The target was a VRR-NUC domain-containing protein from the Terrabacteria group, possibly a single domain of it: MAEIEKDVEAYLKRKVTARGGLCMKFVSPGLSGVPDRIVVLDGQIVFVEMKKPGGRPRPLQVRIITLLRNQGCWVEVVDTKERAERLVEEIASRATRVSTLQR

The starting binder was a 76-residue minibinder: QKENKEIRAVKKLIEQIAGVGDKESEEKILKDLRKFYEESKENEFIRNIFKALYKLFKVIAKFFKKEKDKDKDKDQ

Structure prediction before any mutation:
């Protein structure tokens, strides 16, 4: 079954909100290359570019992603429900590691 | 039911950053970021969120300044 971008986006939002997180749509009228979603969960913030399966970020999106990553921001490209699920699991894993290190 | 005060501030900043497009909006965002960051000094997780939002803002603002210079050159 082919997944479409809106299905993956809805899945990510559902998984994030089920865990008590925030998944906000991010739309900048003045800069079309910004990530589609901002995820806040377990004390982590992730900028997420949504794509249909097999989709690639456009050149402007790649530039913005690169600039954000160079600033130390966590940016992911999510194109499947599986990748969305793995992102949520990684957020939880990082929250555990941060708590341990802060001890 | 009740949203955490800090989460409301995060939502507000995200919306402001999305709408940035002029000097007045940039100044407002910086003012609010500074305020919320100082108000959250005992909450490390929230402060990290505001740091990331500041980084997002810097990237977007740099891009707009670069586009303005490019447009200025074209107009000359």
């Amino acid at each position: 079954m082919a997944e479409i971008e809106k299905d993956v986006e809805a899945y990510l939002k559902r998984k994030v909100t089920a865990r008590g997180g925030l998944c906000m749509k991010f739309v900048s009228p003045g800069l079309s290359g910004v990530p589609d979603r901002i995820v806040v969960l377990d004390g982590q913030i992730v900028f997420v570019e949504m794509k249909k399966p097999g989709g690639r970020p456009r050149p402007l999106q790649v530039r913005i992603i690169t600039l954000l990553r160079n600033q130390g921001c966590w940016v992911e490209v999510v194109d499947t429900k599986e990748r969305a699920e793995r992102l949520v699991e990684e957020i939880a894993s990082r929250a555990t590691r941060v708590s341990t290190l802060q001890r | 039911q009740k949203e955490n005060k800090e989460i409301r501030a995060v939502k507000k900043l995200i919306e402001q950053i999305a709408g940035v497009g002029d000097k007045e909006s940039e100044e407002k965002i910086l003012k609010d970021l500074r305020k919320f960051y100082e108000e959250s000094k005992e909450n490390e997780f929230i402060r990290n969120i505001f740091k990331a939002l500041y980084k997002l803002f810097k990237v977007i603002a740099k891009f707009f300044k670069k586009e303005k210079d490019k447009d200025k050159d074209k107009d000359q």

The site was largely hydrophobic. On the target, strands supplied Leu22, Met24, Ile38, Val40, Ile45 and Phe47, a loop ran from Phe26 through Leu31 to Val34, and a helix presented Ile64, Leu67, Leu68 and Gln71. The binder lay against this surface with its first and third helices. None of these binders was made or assayed, so every structure and outcome is a computed prediction.

The first mutant had tyrosine in place of Leu56 and tryptophan in place of Phe63. Leu56 had touched the target's Phe26, Phe47 and Leu68, and Phe63 its Leu31, Leu60, Arg63 and Ile64. Grafting these edits onto the starting binder left its predicted grip about the same. Tyr56 kept the leucine's partners, while Trp63 traded Leu31 for Leu67 and hydrogen-bonded to the target's Ser32 backbone. Both positions apparently had room for larger rings, but the starting design remained the current lead.

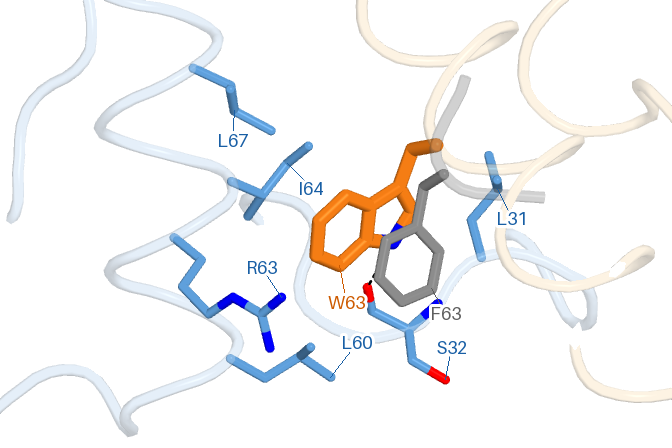
Tryptophan in place of Phe63 near the target's Leu31, Ser32 and Ile64, with the old side chain gray, the new one orange and target residues blue. Dashes in these pictures mark polar contacts in a single prediction; a bond that most other predictions lack is treated as absent in the text.

At the same two positions, the next mutant put isoleucine in place of Leu56 and methionine in place of Phe63. These edits weakened predicted binding, and no reliable pose emerged. Both kept the side chains hydrophobic, so shape may have mattered: isoleucine branches close to the backbone, and methionine lacks a flat ring.

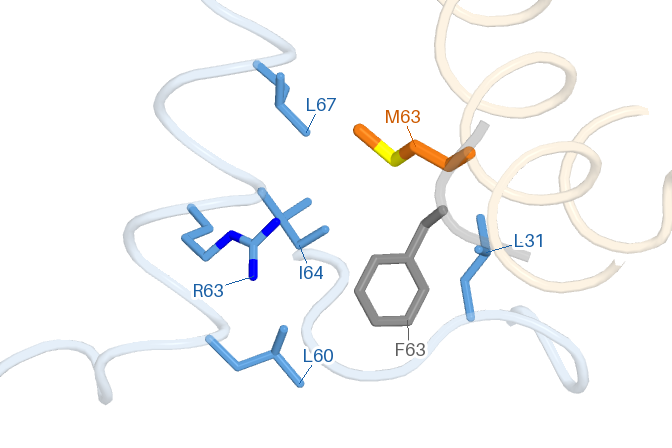
Methionine in place of Phe63, with the target's Leu31, Leu60 and Ile64.

Leucine in place of Ile14 came with tryptophan in place of Phe64. Ile14 had rested on the target's Met24, Phe26 and Ile38, and Phe64 only on its Gly30. With these edits, modelled binding weakened. The binder's placement became uncertain, leaving no contacts to explain the loss.

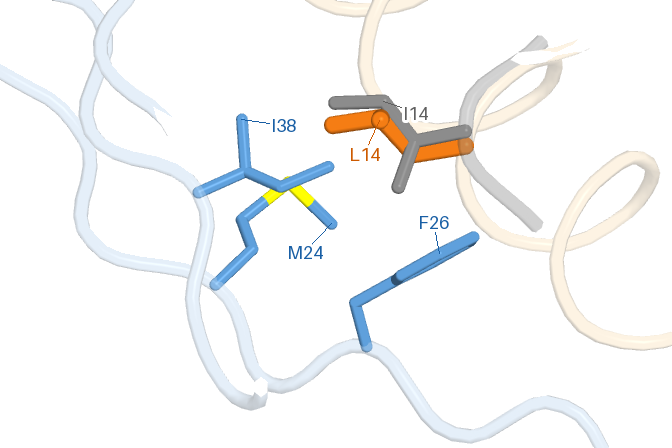
Leucine in place of Ile14, with the target's Met24, Phe26 and Ile38.

Another mutant carried arginine in place of Ala18, which touched the target's Phe26, and glutamate in place of Lys66, which lay near the like charge of the target's Arg63. Introducing them decreased the predicted affinity and gave no dependable pose. Reversing the charge should have relieved a repulsion, but a long arginine may have fitted poorly where alanine sat.

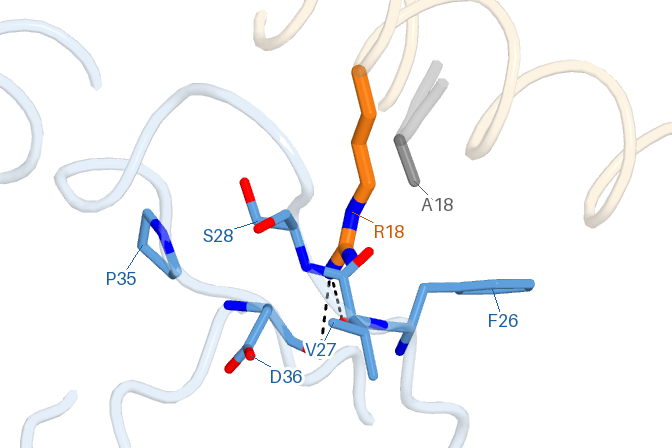
Arginine in place of Ala18, with the target's Phe26, Val27 and Ser28.

Four edits came together: arginine in place of Ile14, methionine in place of Glu15, phenylalanine in place of Ile60 and tyrosine in place of Phe64. On the target, Ile14 had met the patch around Met24, Glu15 had grazed Met24, Ile60 had touched Phe26, Leu31 and Val34, and Phe64 had touched Gly30. The prediction was that they weakened binding greatly. Without a trustworthy pose, a charge on the hydrophobic patch at position 14 was only one plausible cause.

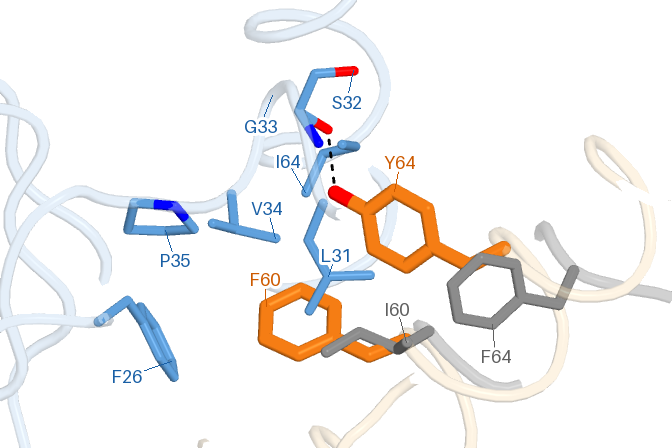
Phenylalanine in place of Ile60 and tyrosine in place of Phe64, with the target's Phe26, Leu31 and Val34.

Valine in place of Leu56 was paired with glutamine in place of Phe64, altering the residues that met the target's Phe26, Phe47 and Leu68 and its Gly30, respectively. Grafting them onto the current lead sharply loosened its predicted grip, and the complex could not be modelled with confidence. Valine may have been too short to fill the hydrophobic pocket.

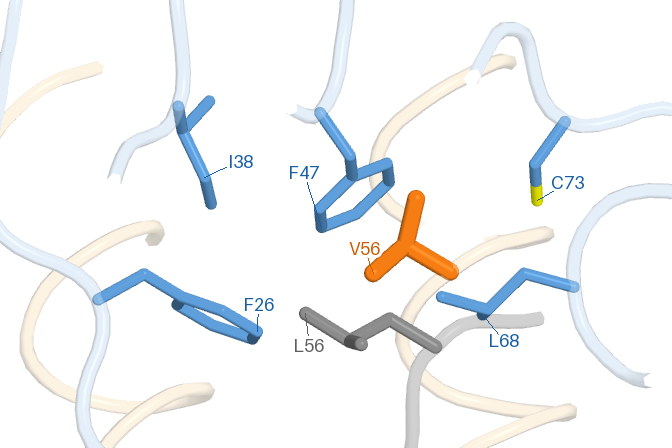
Valine in place of Leu56, with the target's Phe26, Phe47 and Leu68.

The next mutant had asparagine in place of Lys58, which hydrogen-bonded to the target's Gln71, and alanine in place of Val59, which touched its Leu67 and Leu68. These edits weakened computed binding severely and left the pose unresolved. Shortening both side chains may have withdrawn support from the target's helix.

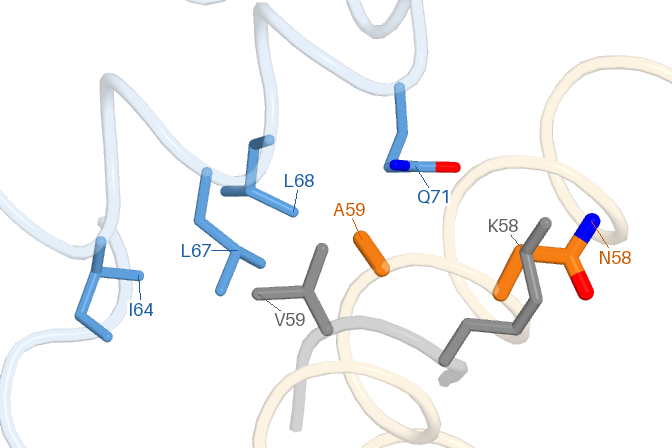
Alanine in place of Val59 and asparagine in place of Lys58, with the target's Leu67, Leu68 and Gln71.

Then came alanine in place of Lys11, aspartate in place of Ile14, arginine in place of Phe63 and isoleucine in place of Phe64. Lys11 had lain on the target's Leu22 and Met24, Ile14 on the adjoining patch, Phe63 against Leu31 and the target's helix, and Phe64 on Gly30. With these edits, predicted binding fell steeply, and no credible pose remained. Charges at two hydrophobic contacts were probably costly, especially an arginine near the target's Arg63.

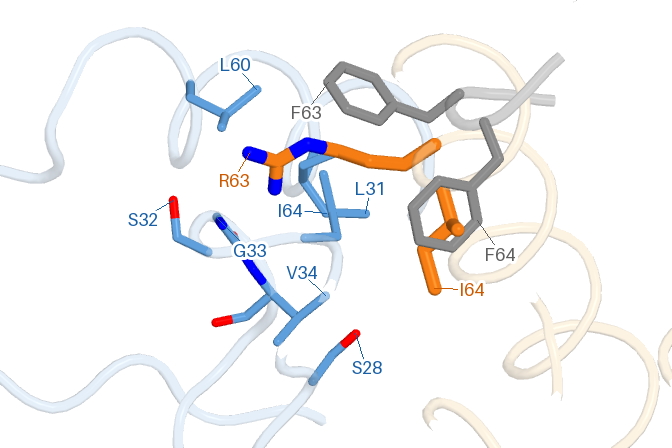
Arginine in place of Phe63 and isoleucine in place of Phe64, laid onto the earlier design's pose near the target's Leu31, Leu60 and Ile64.

Lysine in place of Phe45 accompanied lysine in place of Phe64. Each ring had touched only a target glycine, Gly43 and Gly30 respectively. Introducing the lysines greatly increased the predicted affinity, and this mutant became the current lead. Lys45 still met Gly43, while Lys64 lay against the target's Ser28 and Leu31 and hydrogen-bonded to Ser28 and the Pro29 backbone. These loop edges probably suited a flexible, polar side chain better than a partly exposed ring, though neither edit was tested alone.

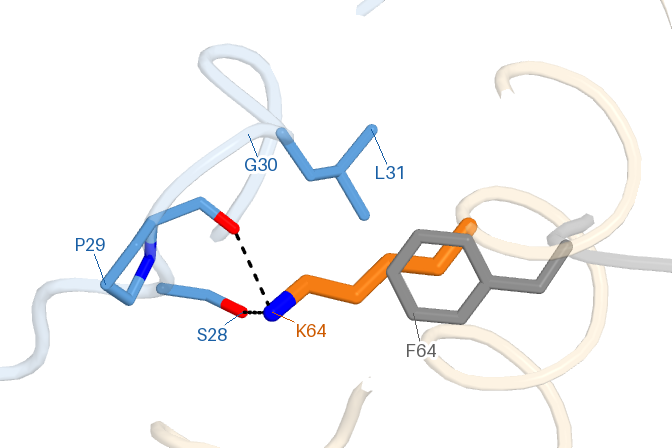
Lysine in place of Phe64, with the target's Ser28, Pro29, Gly30 and Leu31.

The following mutant put lysine in place of Glu15, beside the target's Met24, and arginine in place of Leu56, in the pocket of Phe26, Phe47 and Leu68. The expectation from modelling was much weaker binding. Both kept their partners, and Arg56 added a hydrogen bond to the target's Ser28, but the binder's Ala18 lost its backbone bond to that serine and Ile60 left Phe26. A hydrogen bond probably could not repay the burial of a charge.

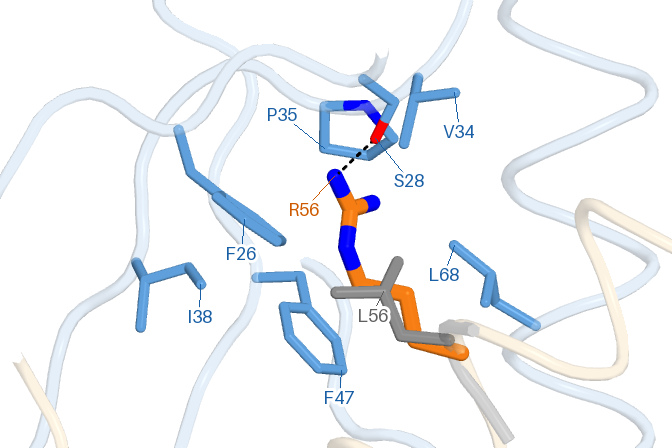
Arginine in place of Leu56, with the target's Phe26, Ser28, Phe47 and Leu68.

Along the third helix, a mutant combined histidine in place of Lys45, asparagine in place of Lys55, valine in place of Leu56 and phenylalanine in place of Val59. On the target, the old residues had met Gly43, then Gln71 and Cys73, then the Phe47 pocket, and then Ile64, Leu67 and Leu68. Grafting these onto the current lead greatly loosened its modelled grip, leaving the pose in doubt. Valine at 56 had again accompanied a large loss, though any of the edits could have contributed.

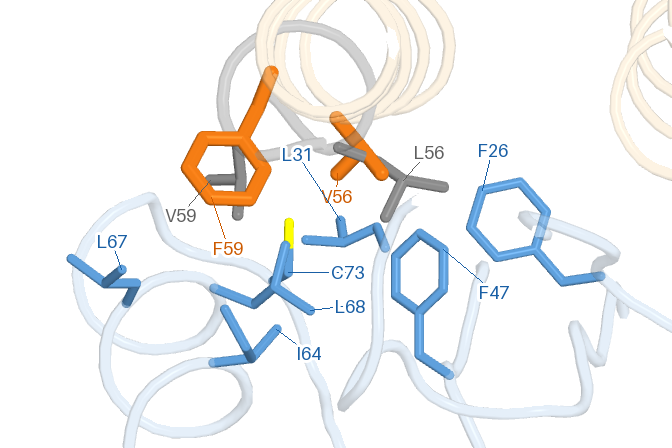
Valine in place of Leu56 and phenylalanine in place of Val59, with the target's Phe26, Phe47, Leu67 and Leu68.

Glycine in place of Ala52 came with leucine in place of Lys58. In the current lead, Ala52 only brushed the target's Ile45, Phe47 and Cys73, and Lys58 had no lasting partner. These edits improved predicted binding and were carried forward. Neither new residue gained a contact, but the binder's Asn48 now hydrogen-bonded to the target's Gly43 backbone, while Leu56 lost Leu68. The helix may have settled differently, although the contacts did not clearly explain the gain.

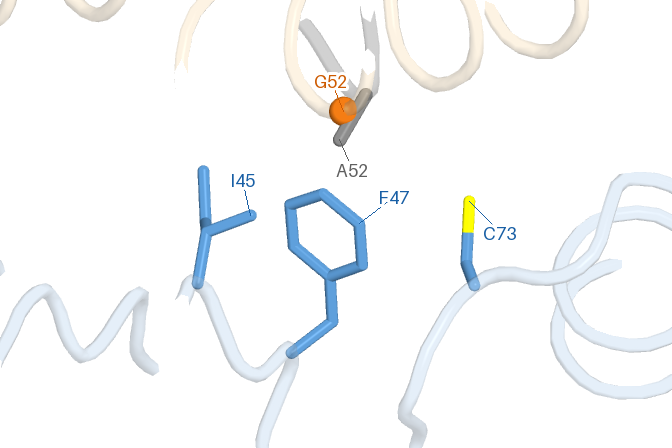
Glycine in place of Ala52, with the target's Ile45, Phe47 and Cys73.

Next were leucine in place of Phe63, which touched the target's Leu31, Leu60, Arg63, Ile64 and Leu67, and lysine in place of Glu67, which made no consistent contact. With these edits, predicted binding held about steady, and the current lead was kept. Leu63 retained Leu31, Ile64 and Leu67, and Lys67 hydrogen-bonded to the target's Gly30 backbone. A ring seemed dispensable at position 63.

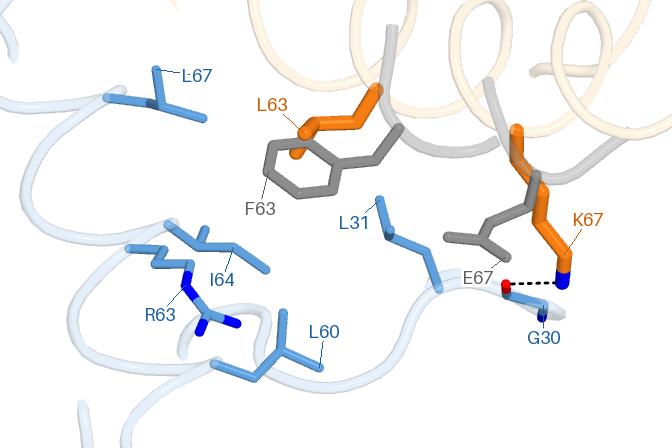
Leucine in place of Phe63 and lysine in place of Glu67, with the target's Gly30, Leu31 and Ile64.

Another mutant had tryptophan in place of Ile14, methionine in place of Leu53, arginine in place of Lys55 and glutamine in place of Phe63. The old residues had met, in order, the target's Met24 patch, Ile45, Gln71 and Cys73, and the surface around Leu31 and Ile64. Introducing these edits greatly decreased the computed affinity. Trp14 kept its partners, but Met53 scarcely reached Ile45, and Arg55 lacked the lysine's bond to the Gln71 backbone. Gln63 touched the same residues that leucine had, suggesting that a polar amide suited them poorly.

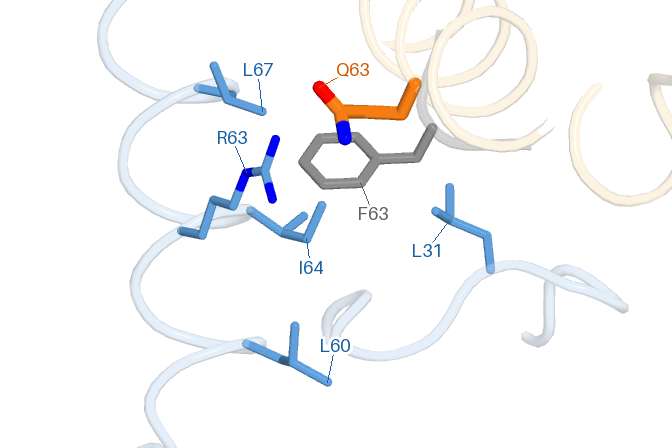
Glutamine in place of Phe63, with the target's Leu31, Ile64 and Leu67.

Valine in place of Ala18 was joined by histidine in place of Lys64. Ala18 had touched the target's Phe26 and bonded through its backbone to Ser28, while Lys64 had bonded to Ser28 and Pro29. The prediction was that binding weakened greatly. Val18 added contacts with Val27 and Ser28, but His64 found no stable partner and the binder's Ile14 lost Phe26. Lost loop bonds, crowding by valine, or both could have been responsible.

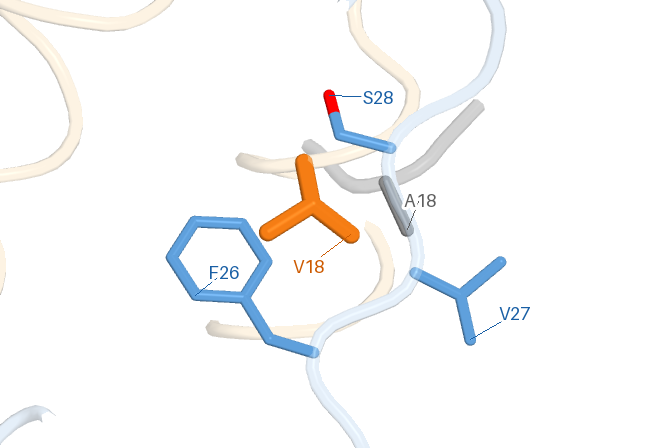
Valine in place of Ala18, with the target's Phe26, Val27 and Ser28.

The next mutant placed asparagine at Glu15, which skimmed the target's Met24, and alanine in place of Val59, which touched its Leu67 and Leu68. Grafting these onto the current lead loosened its predicted grip. Asn15 remained marginal, and Ala59 kept both leucines and added Gln71, but the binder's Lys55 lost its hold on Gln71 and Cys73. Alanine may have filled the space less well than valine.

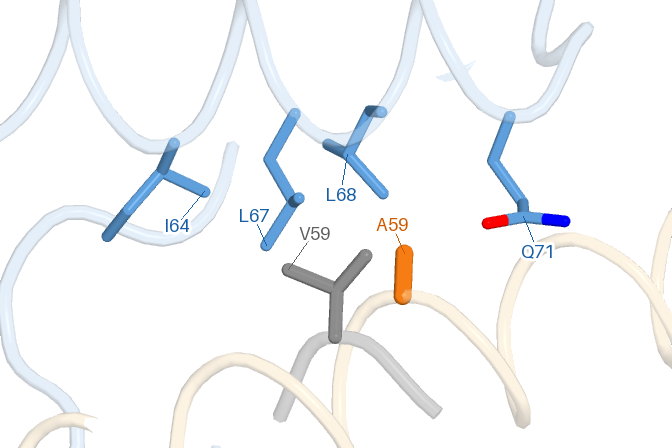
Alanine in place of Val59, with the target's Leu67, Leu68 and Gln71.

Leucine in place of Lys11 came with glutamine in place of Lys64. Lys11 had rested on the target's Leu22 and Met24, and Lys64 had bonded to Ser28 and Pro29. These edits weakened modelled binding. Leu11 kept only Met24, and Gln64 merely grazed Gly30 and Leu31. Lysine's reach seemed useful at both positions, and polarity alone did not preserve the loop bonds.

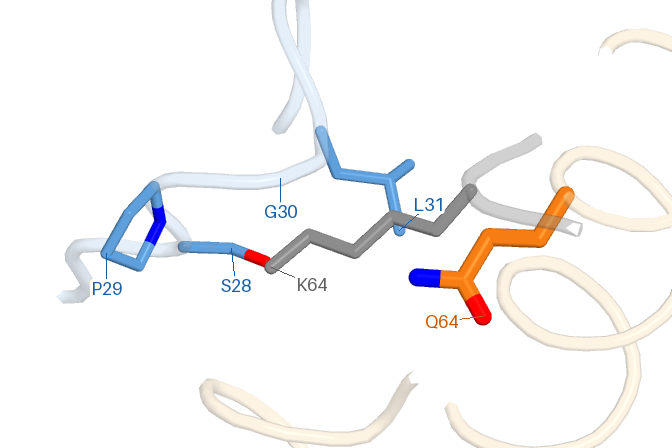
Glutamine in place of Lys64, with the target's Ser28, Pro29, Gly30 and Leu31.

A further mutant combined glycine in place of Gln1, isoleucine in place of Val10, phenylalanine in place of Leu56 and leucine in place of Phe63. Gln1 had no regular partner on the target, Val10 brushed Leu22 and Val40, Leu56 touched Phe26 and Phe47, and Phe63 covered the surface around Leu31 and Ile64. With these edits, predicted binding improved, and the mutant became the current lead. Gly1 stayed clear of the target, Ile10 settled on Val40, Phe56 extended to Ile38 and Leu68, and Leu63 kept Leu31 and Ile64. Fuller hydrophobic packing at 10 and 56 was a plausible reason, though no edit was isolated.

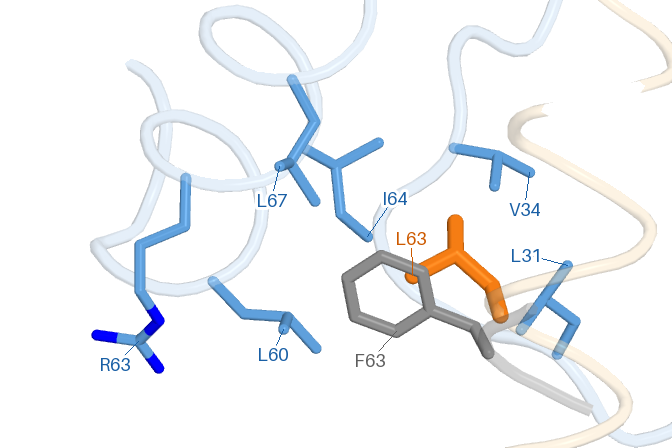
Leucine in place of Phe63, with the target's Leu31, Ile64 and Leu67.

That mutant was the best overall, with a confidently modelled interface and far stronger predicted binding than the start. It carried Gly1, Ile10, Lys45, Gly52, Phe56, Leu58, Leu63 and Lys64: GKENKEIRAIKKLIEQIAGVGDKESEEKILKDLRKFYEESKENEKIRNIFKGLYKFFLVIAKLKKKEKDKDKDKDQ

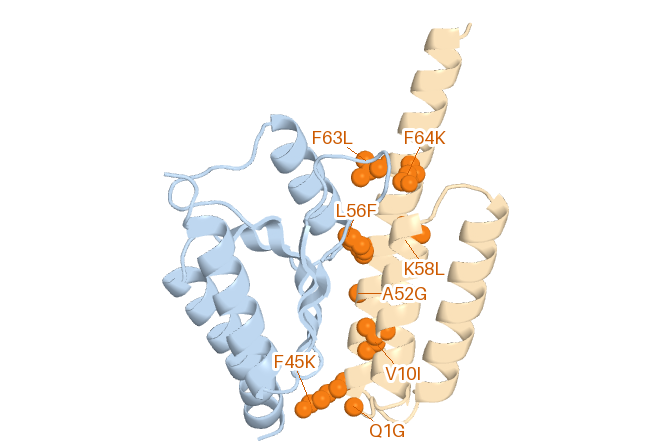
The final complex, with the target pale blue, the binder pale orange and side chains that differ from the start as orange spheres.

The predictions favored a hydrophobic center with lysines at its edges, with the caution that every edit was judged in combination. Binder position 56 suited leucine or an aromatic ring against the target's Phe26, Phe47 and Leu68, whereas mutants with valine, isoleucine or arginine there fared worse. Position 63 accepted phenylalanine, tryptophan or leucine near the target's Ile64. The best design also used Ile10, Ile14, Ile49 and Leu53 on the target's strands, Ile17, Ala18 and Ile60 on its Phe26, and Val59 on its helix.

At the edges, the predictions favored Lys64 bonding to the target's Ser28 and Pro29, Lys45 beside its Gly43, and Lys11 across its Leu22 and Met24, along with the pairing of Gly52 and Leu58. They argued against charged or polar side chains at 14, 56 and 63, larger residues at 18, replacing Ile14 or Val59, and exchanging Lys64 for histidine or glutamine.